A nanobody against an alphaproteobacterial pimeloyl-[acyl-carrier protein] methyl ester esterase

Target esterase sequence: MKVMLFHGWGFDASFWEGVVACLPAGSAIVACAERGYFGASVTEAWPEGPRAGTVAVGHSMGMLHLLADAPRDPPGAMLSINGFARFCAGPDFPAGVPGRLPTRMLARLETAPAEVLATFRAGQGEGAAGLAEPPPTIAGERLADDLCLLIDADMRAQWASFTGPKAALAGVDDALITRAHAFACFGDALRQIPGGHLLPLTAPRLCADAILALGAGL

Starting nanobody sequence: QVQLQESGGGLVQPGGSLRLSCAASGRTFGLYKMSWFRQAPGKEREFVAVAKYGGGSTFYADSVQGRFTVSRDDAKNTVYLQMNSLKPEDTAVYYCAIFRRGLGGREIDYWGQGTQVTVSA

Here is the predicted structure of the unmutated complex.
């Protein structure tokens, strides 16, 4: 079984280490996208072969990256963990985050990227206290580019049009993405579980089990 | 290499319609904004319309609002401009333009070759 993992804003590929440790080491082929916020090279290399054999997984903003990539060469299945198909509120999407919040973050990134990142990571709820300090190198322009994605993207049509197996996990105590927000994106595919916005860190076994369940039919 | 190819331009009478297409190749542009600019003879190139990430959000120059519709098809890596109720002042070379970030200024990452639209009686 093949797995492709997309981390969220302000994190990196190492975010997935706990989940990967819960996957079958001898039979799971795992690749992680890397957005390069901390100096690593940007990569989005999928497991070799047809994507129809791959479970693609997005955490938080990583779900927007997955949905933006999917139309051209869809995966076999999709899993959202603490994710969304649209982040900011709008006239036809009242459940989203007020747009002024990420817009203020974007303005502050120009002069204080480390402070914006530290505040963001501290505000993640359960699991945030256990986060290692980010590397001292911060690619502020990559953070800003992806924050523009959070502000402006609407990938609900891409989620709706995907015909393969799909599911969404949300934390009951997620302080960033409310139940109403997640439900407005994912509807009946949504399942709430105990935890906050960092389910891959606080409930890695449950995340891995959801991946394996989706992959069983591929 | 990235290539942008516009098509659909031509000669049309006032009140007529045209649909422009811009097919992109060489990479996937799902994480980019796709837009149209135009340049009339003797004038500077000006913004026309943009389809933001995913295509659910759009923005138009005042001069075309209500007459032009921008859309995108990310499966085909293509952006479209439906131009209705055309006026002689819409006569220009139309360029597709693809870019990532618009906050603080316009940085266009890729430009097309342009397609001529001529509106005349």

The site was mostly helical and rich in acidic residues. In the starting model, the binder's CDR3 met an acidic helix, with Arg100 forming a salt bridge to target Asp146 and Arg101 bridging to Glu141 and Asp145. Binder Lys33 and Lys52 paired with target Asp152, while Leu31 and Tyr53 lay against Leu149 and nearby residues. Framework Asp74 and Ala75 rested on target Pro71.

Every structure and binding outcome here came from prediction, and none was measured. Residues are numbered sequentially along each chain, without an antibody numbering scheme. Each mutant was built on, and compared with, the best design so far, called the incumbent.

1. The first mutant changed glycine 56 to leucine in CDR2 and leucine 103 to phenylalanine in CDR3. Gly56 had grazed target Asp154, and Leu103 had no lasting target contact. The modelled interface deteriorated sharply, and the starting design remained the incumbent. No reliable binding geometry emerged. A leucine may have crowded the CDR2 turn, but the two replacements could not be separated.

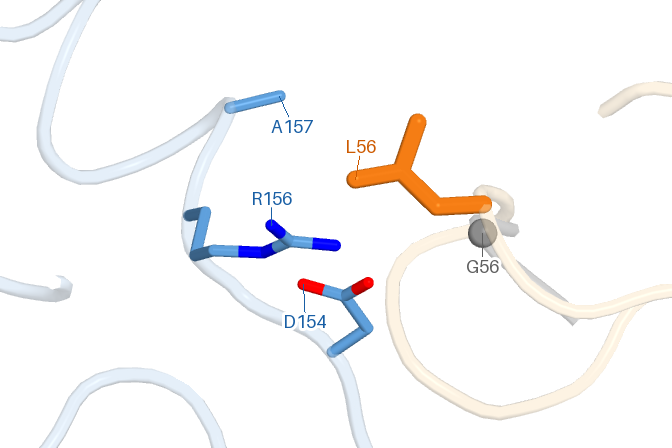
Glycine 56 to leucine near target Asp154, Arg156 and Ala157, with the old side chain in gray, the new one in orange and target residues in blue. Each close-up shows one of several predicted models, with close polar atoms joined by dashes; only those that persist from model to model count as bonds in the text.

2. Glycine 55 to glutamate and threonine 58 to alanine, both in CDR2, were combined with glycine 102 to leucine in CDR3. None of the original residues touched the target consistently. The set was predicted to destabilize the complex severely and was dropped. The model could not place the binder with confidence, so contacts offered no explanation. Losing two flexible glycines may have restricted the loops.

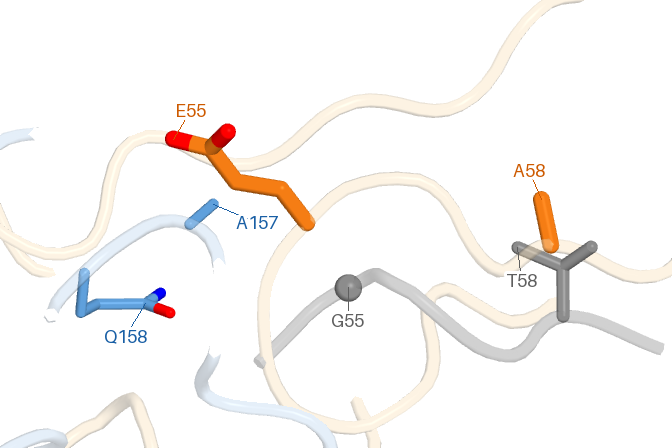
Glycine 55 to glutamate and threonine 58 to alanine, shown with target Ala157 and Gln158.

3. This mutant changed glycine 55 to serine and glycine 102 to leucine, again at positions without steady target contacts. The modelled interface deteriorated, though less than in mutant 2, and the incumbent stood. The binding mode was again uncertain. The mutants shared Leu102, but neither tested it alone.

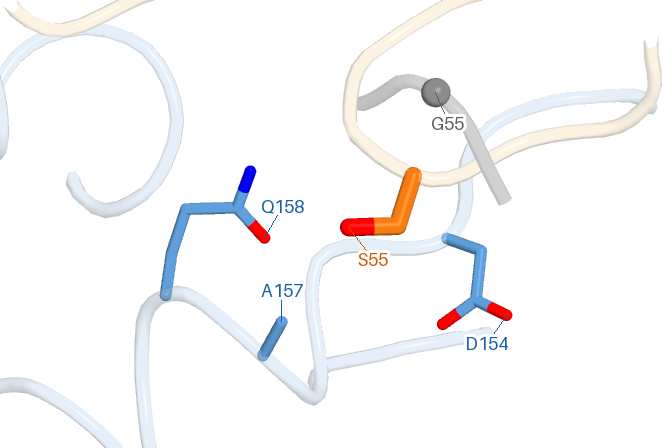
Glycine 55 to serine beside target Asp154, Ala157 and Gln158.

4. Two hydrophobic CDR3 residues that stayed clear of the target were replaced: phenylalanine 99 to glutamate and isoleucine 108 to glutamate. A large destabilization of the complex was predicted, and neither replacement was kept. No dependable docking arrangement was found. Added negative charge plausibly suited this loop poorly, since it faced an acidic helix, although a change in loop shape was also possible.

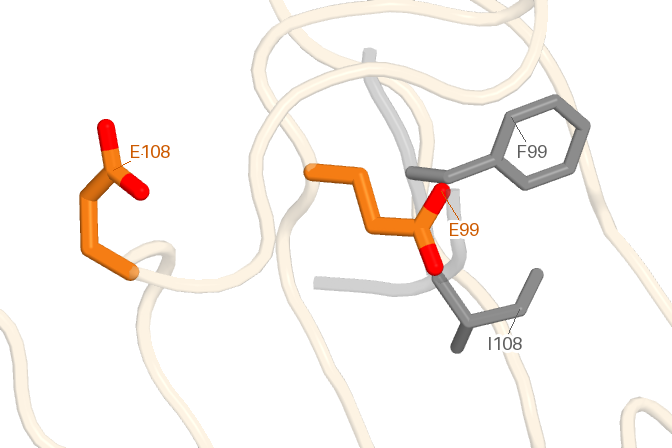
Phenylalanine 99 to glutamate and isoleucine 108 to glutamate, with no target residue near enough to draw.

5. Phenylalanine 99 to glycine was paired with leucine 103 to phenylalanine. Neither CDR3 residue had engaged the target. The modelled interface improved, and this mutant became the incumbent. The new residues also stayed off the target, but binder Arg100 and Arg101 gained hydrogen bonds to the backbone of target Asp145 and Glu141, respectively. Binder Leu31 lost its packing on target Ala68. The pair may have let CDR3 seat its arginines better, though neither replacement could be credited alone.

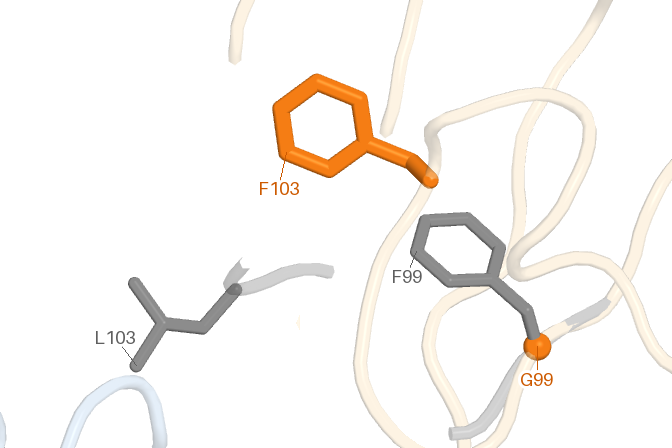
Leucine 103 to phenylalanine and phenylalanine 99 to glycine, with the old binder laid onto the new pose and no target residue within drawing range.

6. The replacements were tyrosine 53 to leucine, glycine 56 to leucine and arginine 101 to tyrosine. Tyr53 had packed against target Cys148, Leu149, Asp152 and Ala153, with a backbone hydrogen bond to Asp154, which Gly56 brushed. Arg101 had bonded to Glu141 and Asp145 and lain along Ala144 and Cys148. Together the changes were predicted to destabilize the complex greatly, and they were discarded. The binder had no convincing placement. Removing both a broad aromatic surface and a positive charge was a likely cause, and Leu56 may have contributed.

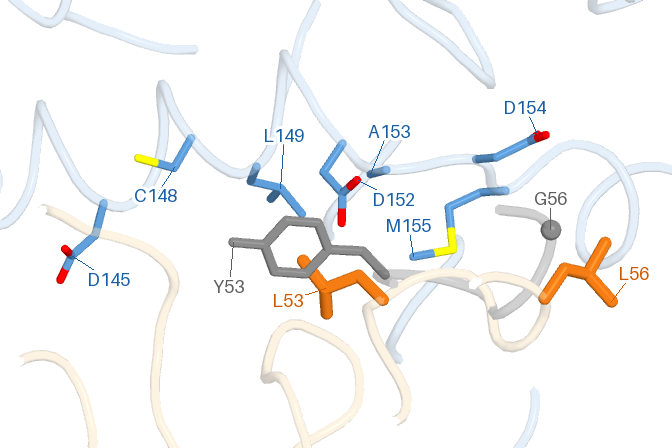
Tyrosine 53 to leucine and glycine 56 to leucine, with target residues including Cys148, Leu149, Asp152, Ala153 and Asp154.

7. This mutant combined leucine 31 to aspartate, glycine 56 to arginine and arginine 100 to glycine. Leu31, in CDR1, had rested on target His65 and Leu149, and Gly56 had skimmed Asp154. Arg100 had bonded to Asp146 and the Asp145 backbone, despite lying near the like-charged target Arg35. The modelled interface deteriorated badly, leaving the incumbent in place. No trustworthy complex was obtained. Putting a charge on a nonpolar contact and deleting a salt bridge could each have been costly, but their shares, and that of Arg56, were unresolved.

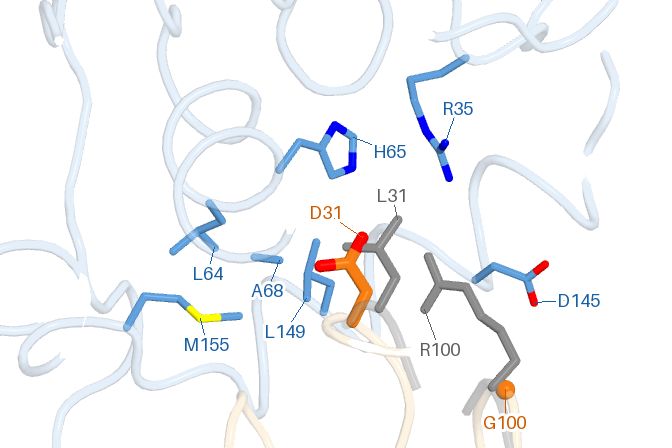
Arginine 100 to glycine and leucine 31 to aspartate, laid onto the earlier design's pose, with target residues including Arg35, His65, Asp145 and Leu149.

8. A single CDR1 replacement, lysine 33 to leucine, altered a residue that had packed on target Asp152 and formed a salt bridge with it. It was predicted to stabilize the complex and was carried forward. Leu33 made no persistent target contact, so the contacts did not explain the gain. Because binder Lys52 also paired with Asp152, Lys33 may have been redundant, and leucine may have supported the surrounding loops better.

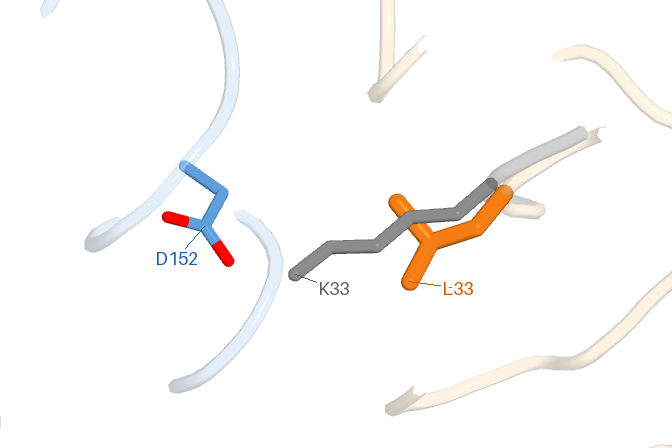
Lysine 33 to leucine, shown with target Asp152.

9. Next came lysine 52 to tyrosine, in CDR2. Lys52 had lain against target Asp152 and supplied its remaining salt bridge. The modelled interface deteriorated steeply, and the lysine was retained. The mutant could not be docked with confidence. Asp152 apparently needed a positive partner, which a neutral, bulky ring could not provide.

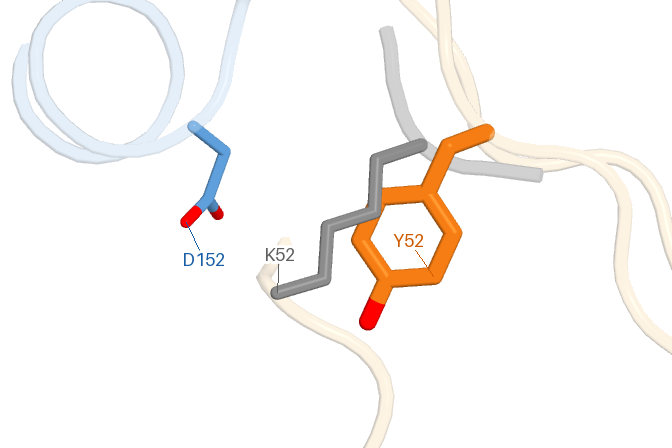
Lysine 52 to tyrosine, shown with target Asp152.

10. Glycine 55 to serine and glycine 102 to leucine returned, now with isoleucine 108 to proline. None of the three old residues held a regular target contact. The combination was predicted to stabilize the complex and became the incumbent. Ser55 formed a backbone-to-backbone hydrogen bond with target Asp154, while binder Gly54 lost its bond to Gln158. Leu102 and Pro108 stayed off the target, but binder Arg106 gained a salt bridge to Asp145, suggesting a rearranged CDR3. The contrast with mutant 3 could have reflected Pro108, the replacements adopted in between, or both.

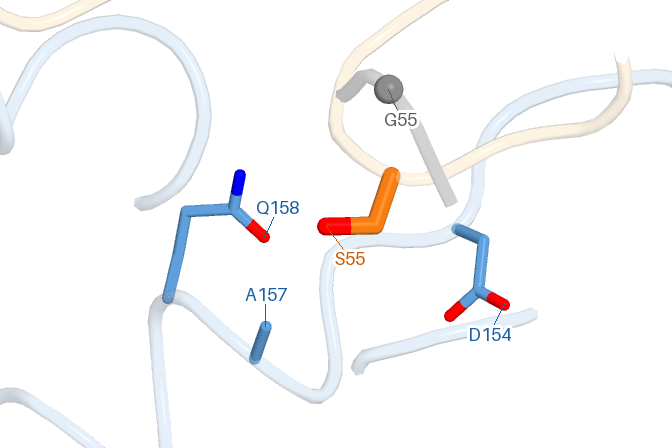
Glycine 55 to serine, with target Asp154, Ala157 and Gln158.

11. In CDR1, threonine 28 to proline accompanied leucine 31 to glycine. Thr28 had lightly touched target Asp69 and Arg72, and Leu31 had packed on His65 and Leu149. The modelled interface deteriorated, and the mutant was set aside. Pro28 kept the same faint contacts, whereas Gly31 only grazed Ala68 and Leu149. Lost hydrophobic packing was the likelier cause, though an effect of proline on the loop was not excluded.

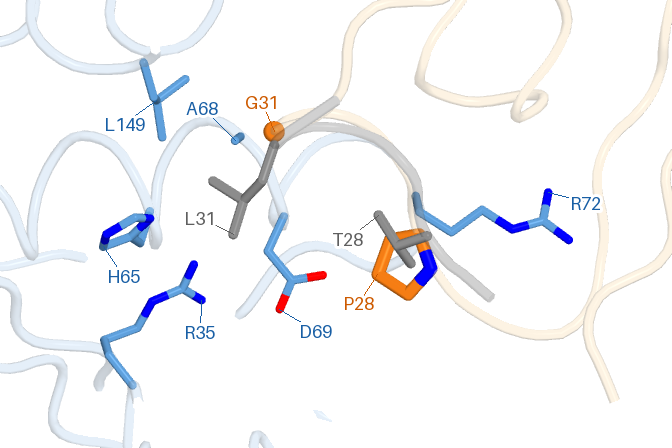
Leucine 31 to glycine and threonine 28 to proline, with target residues including His65, Ala68, Asp69, Arg72 and Leu149.

12. The same loop received glycine 30 to glutamate and leucine 31 to phenylalanine. Gly30 had made glancing contact with target Ala68 and Met155, next to the Leu31 contact with His65 and Leu149. The prediction was a strongly destabilized complex, and the incumbent was unchanged. No well-defined binding mode remained. The space may have been too tight for larger side chains, or the glutamate may have been repelled by target Asp69.

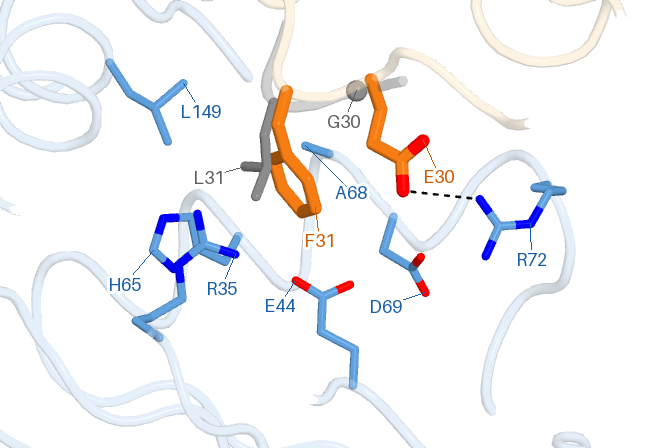
Leucine 31 to phenylalanine and glycine 30 to glutamate, with target residues including His65, Ala68, Asp69 and Leu149.

13. Serine 55 to glutamate was tested alone. The serine's backbone had been hydrogen-bonded to that of target Asp154. The modelled interface was essentially unchanged, and Ser55 was kept. Glu55 preserved the bond and added packing on target Ala157, without net benefit. A main-chain bond can survive a change of side chain, which probably explained the tolerance. Glu55 was therefore unlikely to have been the sole problem in mutant 2, although the background differed.

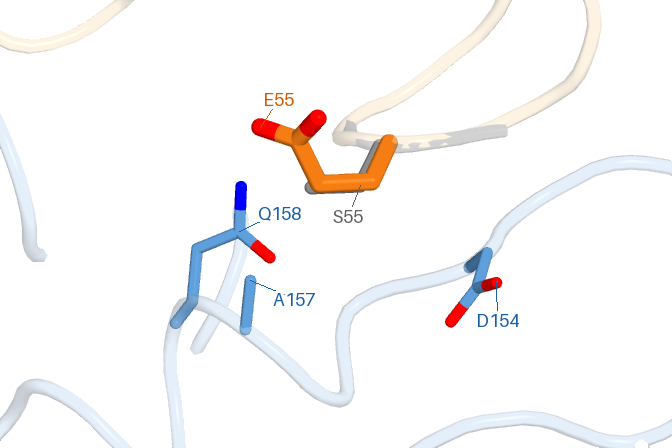
Serine 55 to glutamate next to target Asp154, Ala157 and Gln158.

14. Arginine 101 to isoleucine was also made singly. Arg101 had formed salt bridges with target Glu141 and Asp145 while packing on Ala144, Asp145 and Cys148. This replacement was predicted to destabilize the complex markedly and was not adopted. Ile101 retained only the Cys148 contact. Binder Arg100 lost its hydrogen bond to the Asp145 backbone, although Leu31 regained target Ala68. The position appeared to need arginine's reach and charge, consistent with mutant 6, which carried tyrosine there.

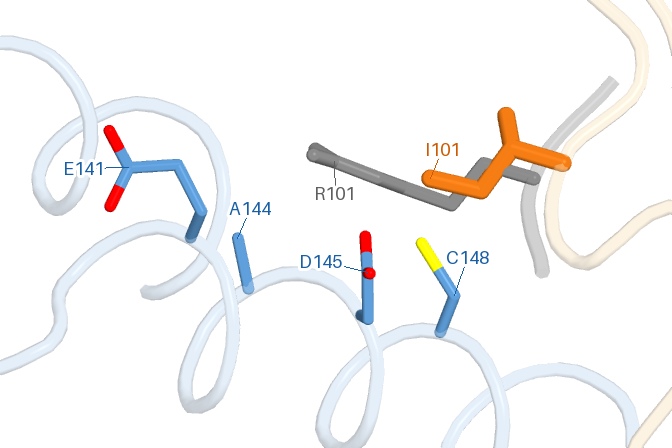
Arginine 101 to isoleucine, with target Glu141, Ala144, Asp145 and Cys148.

15. Each CDR was altered: leucine 33 to proline, serine 55 to aspartate and glutamate 107 to lysine. Of the old residues, only Ser55 had steadily touched the target, through the backbone of Asp154. The modelled interface deteriorated heavily, and the set was rejected. The binder's position was left uncertain. Since an acidic residue had been tolerated at 55, backbone distortion by Pro33 was a reasonable suspect, but no replacement was isolated.

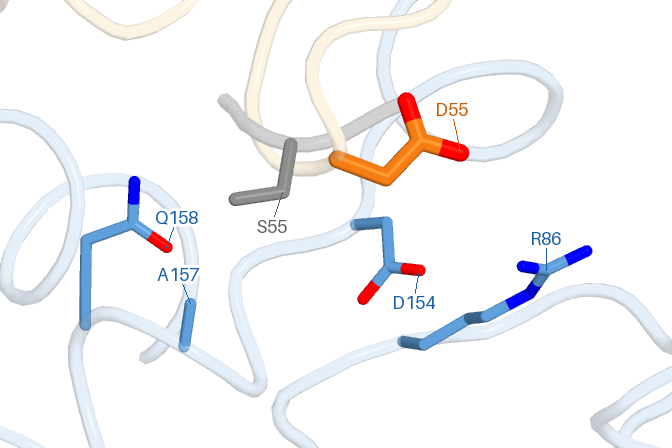
Serine 55 to aspartate, with target Arg86, Asp154, Ala157 and Gln158.

16. Glycine 54 to aspartate was combined with serine 55 to arginine. Gly54 had brushed target Asp154, Met155 and Gln158, and Ser55 had bonded to the Asp154 backbone. The pair was predicted to destabilize the complex substantially, so the incumbent remained. Asp54 only skimmed Asp154 and Gln158, and Arg55 packed on Ala157 but lacked the backbone bond. Binder Tyr53, Asp74 and Arg101 lost packing on target Cys148, Pro71 and Ala144, respectively. These scattered losses suggested that the whole binder had shifted, perhaps because aspartate fitted poorly in a glycine turn beside an acidic target residue.

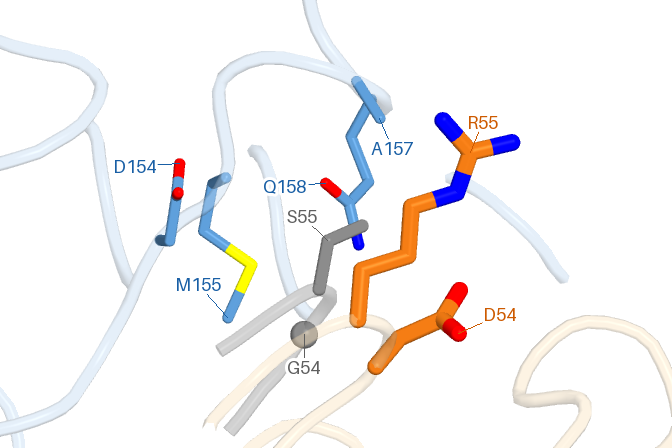
Serine 55 to arginine and glycine 54 to aspartate, with target Asp154, Met155, Ala157 and Gln158.

17. Glycine 56 to arginine was examined on its own. Gly56 had made light contact with target Asp152 and Asp154. The modelled interface deteriorated, and the glycine was kept. Arg56 found no stable partner despite the nearby aspartates, and binder Arg101 lost packing on target Ala144 and Asp145. Together with the losing mutants 1, 6 and 7, this suggested that the turn disfavored a large side chain at 56, whether charged or nonpolar.

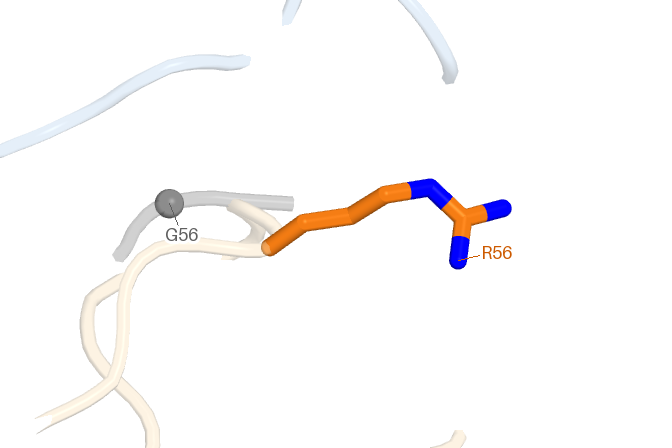
Glycine 56 to arginine, with the old binder laid onto the new pose and no target residue close enough to draw.

The best design overall was mutant 10. It carried lysine 33 to leucine, glycine 55 to serine, phenylalanine 99 to glycine, glycine 102 to leucine, leucine 103 to phenylalanine and isoleucine 108 to proline. Its interface was modelled with confidence and was predicted to be much better than that of the starting design.

Final nanobody sequence: QVQLQESGGGLVQPGGSLRLSCAASGRTFGLYLMSWFRQAPGKEREFVAVAKYGSGSTFYADSVQGRFTVSRDDAKNTVYLQMNSLKPEDTAVYYCAIGRRLFGGREPDYWGQGTQVTVSA

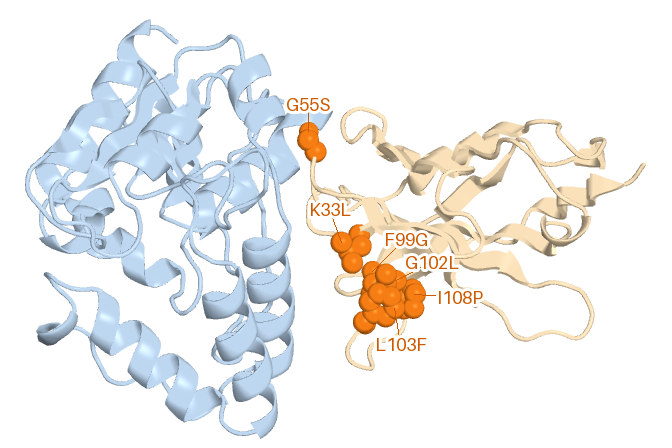
The whole final complex, with the target in pale blue, the binder in pale orange and side chains that differ from the start as orange spheres.

The predictions favored a binder that met this target's acidic residues with well-placed positive charges. Single replacements gave the clearest support to binder Arg101, against target Glu141 and Asp145, and to Lys52, against Asp152. Binder Arg100 and Arg106 added salt bridges to Asp146 and Asp145. Beside these charges, the models favored a medium-sized hydrophobic residue at 31, on target His65 and Leu149, and retained an aromatic residue at 53, across Cys148, Leu149, Asp152 and Ala153, though neither position was varied alone. Position 55 bonded to Asp154 through its backbone and accepted serine or glutamate. Framework Asp74, Ala75 and Asn77, which were never varied, covered target Pro71 and Arg72.

The predictions argued against uncharged residues at 52 or 101 and large side chains at 56 and, less certainly, against replacing Gly30 or Gly54 or adding acidic residues to CDR3. Positive charge was not useful everywhere, as leucine was preferred to lysine at 33. Most retained replacements made no steady target contact, which suggested that the remaining loop positions served best by holding the contacting residues in place.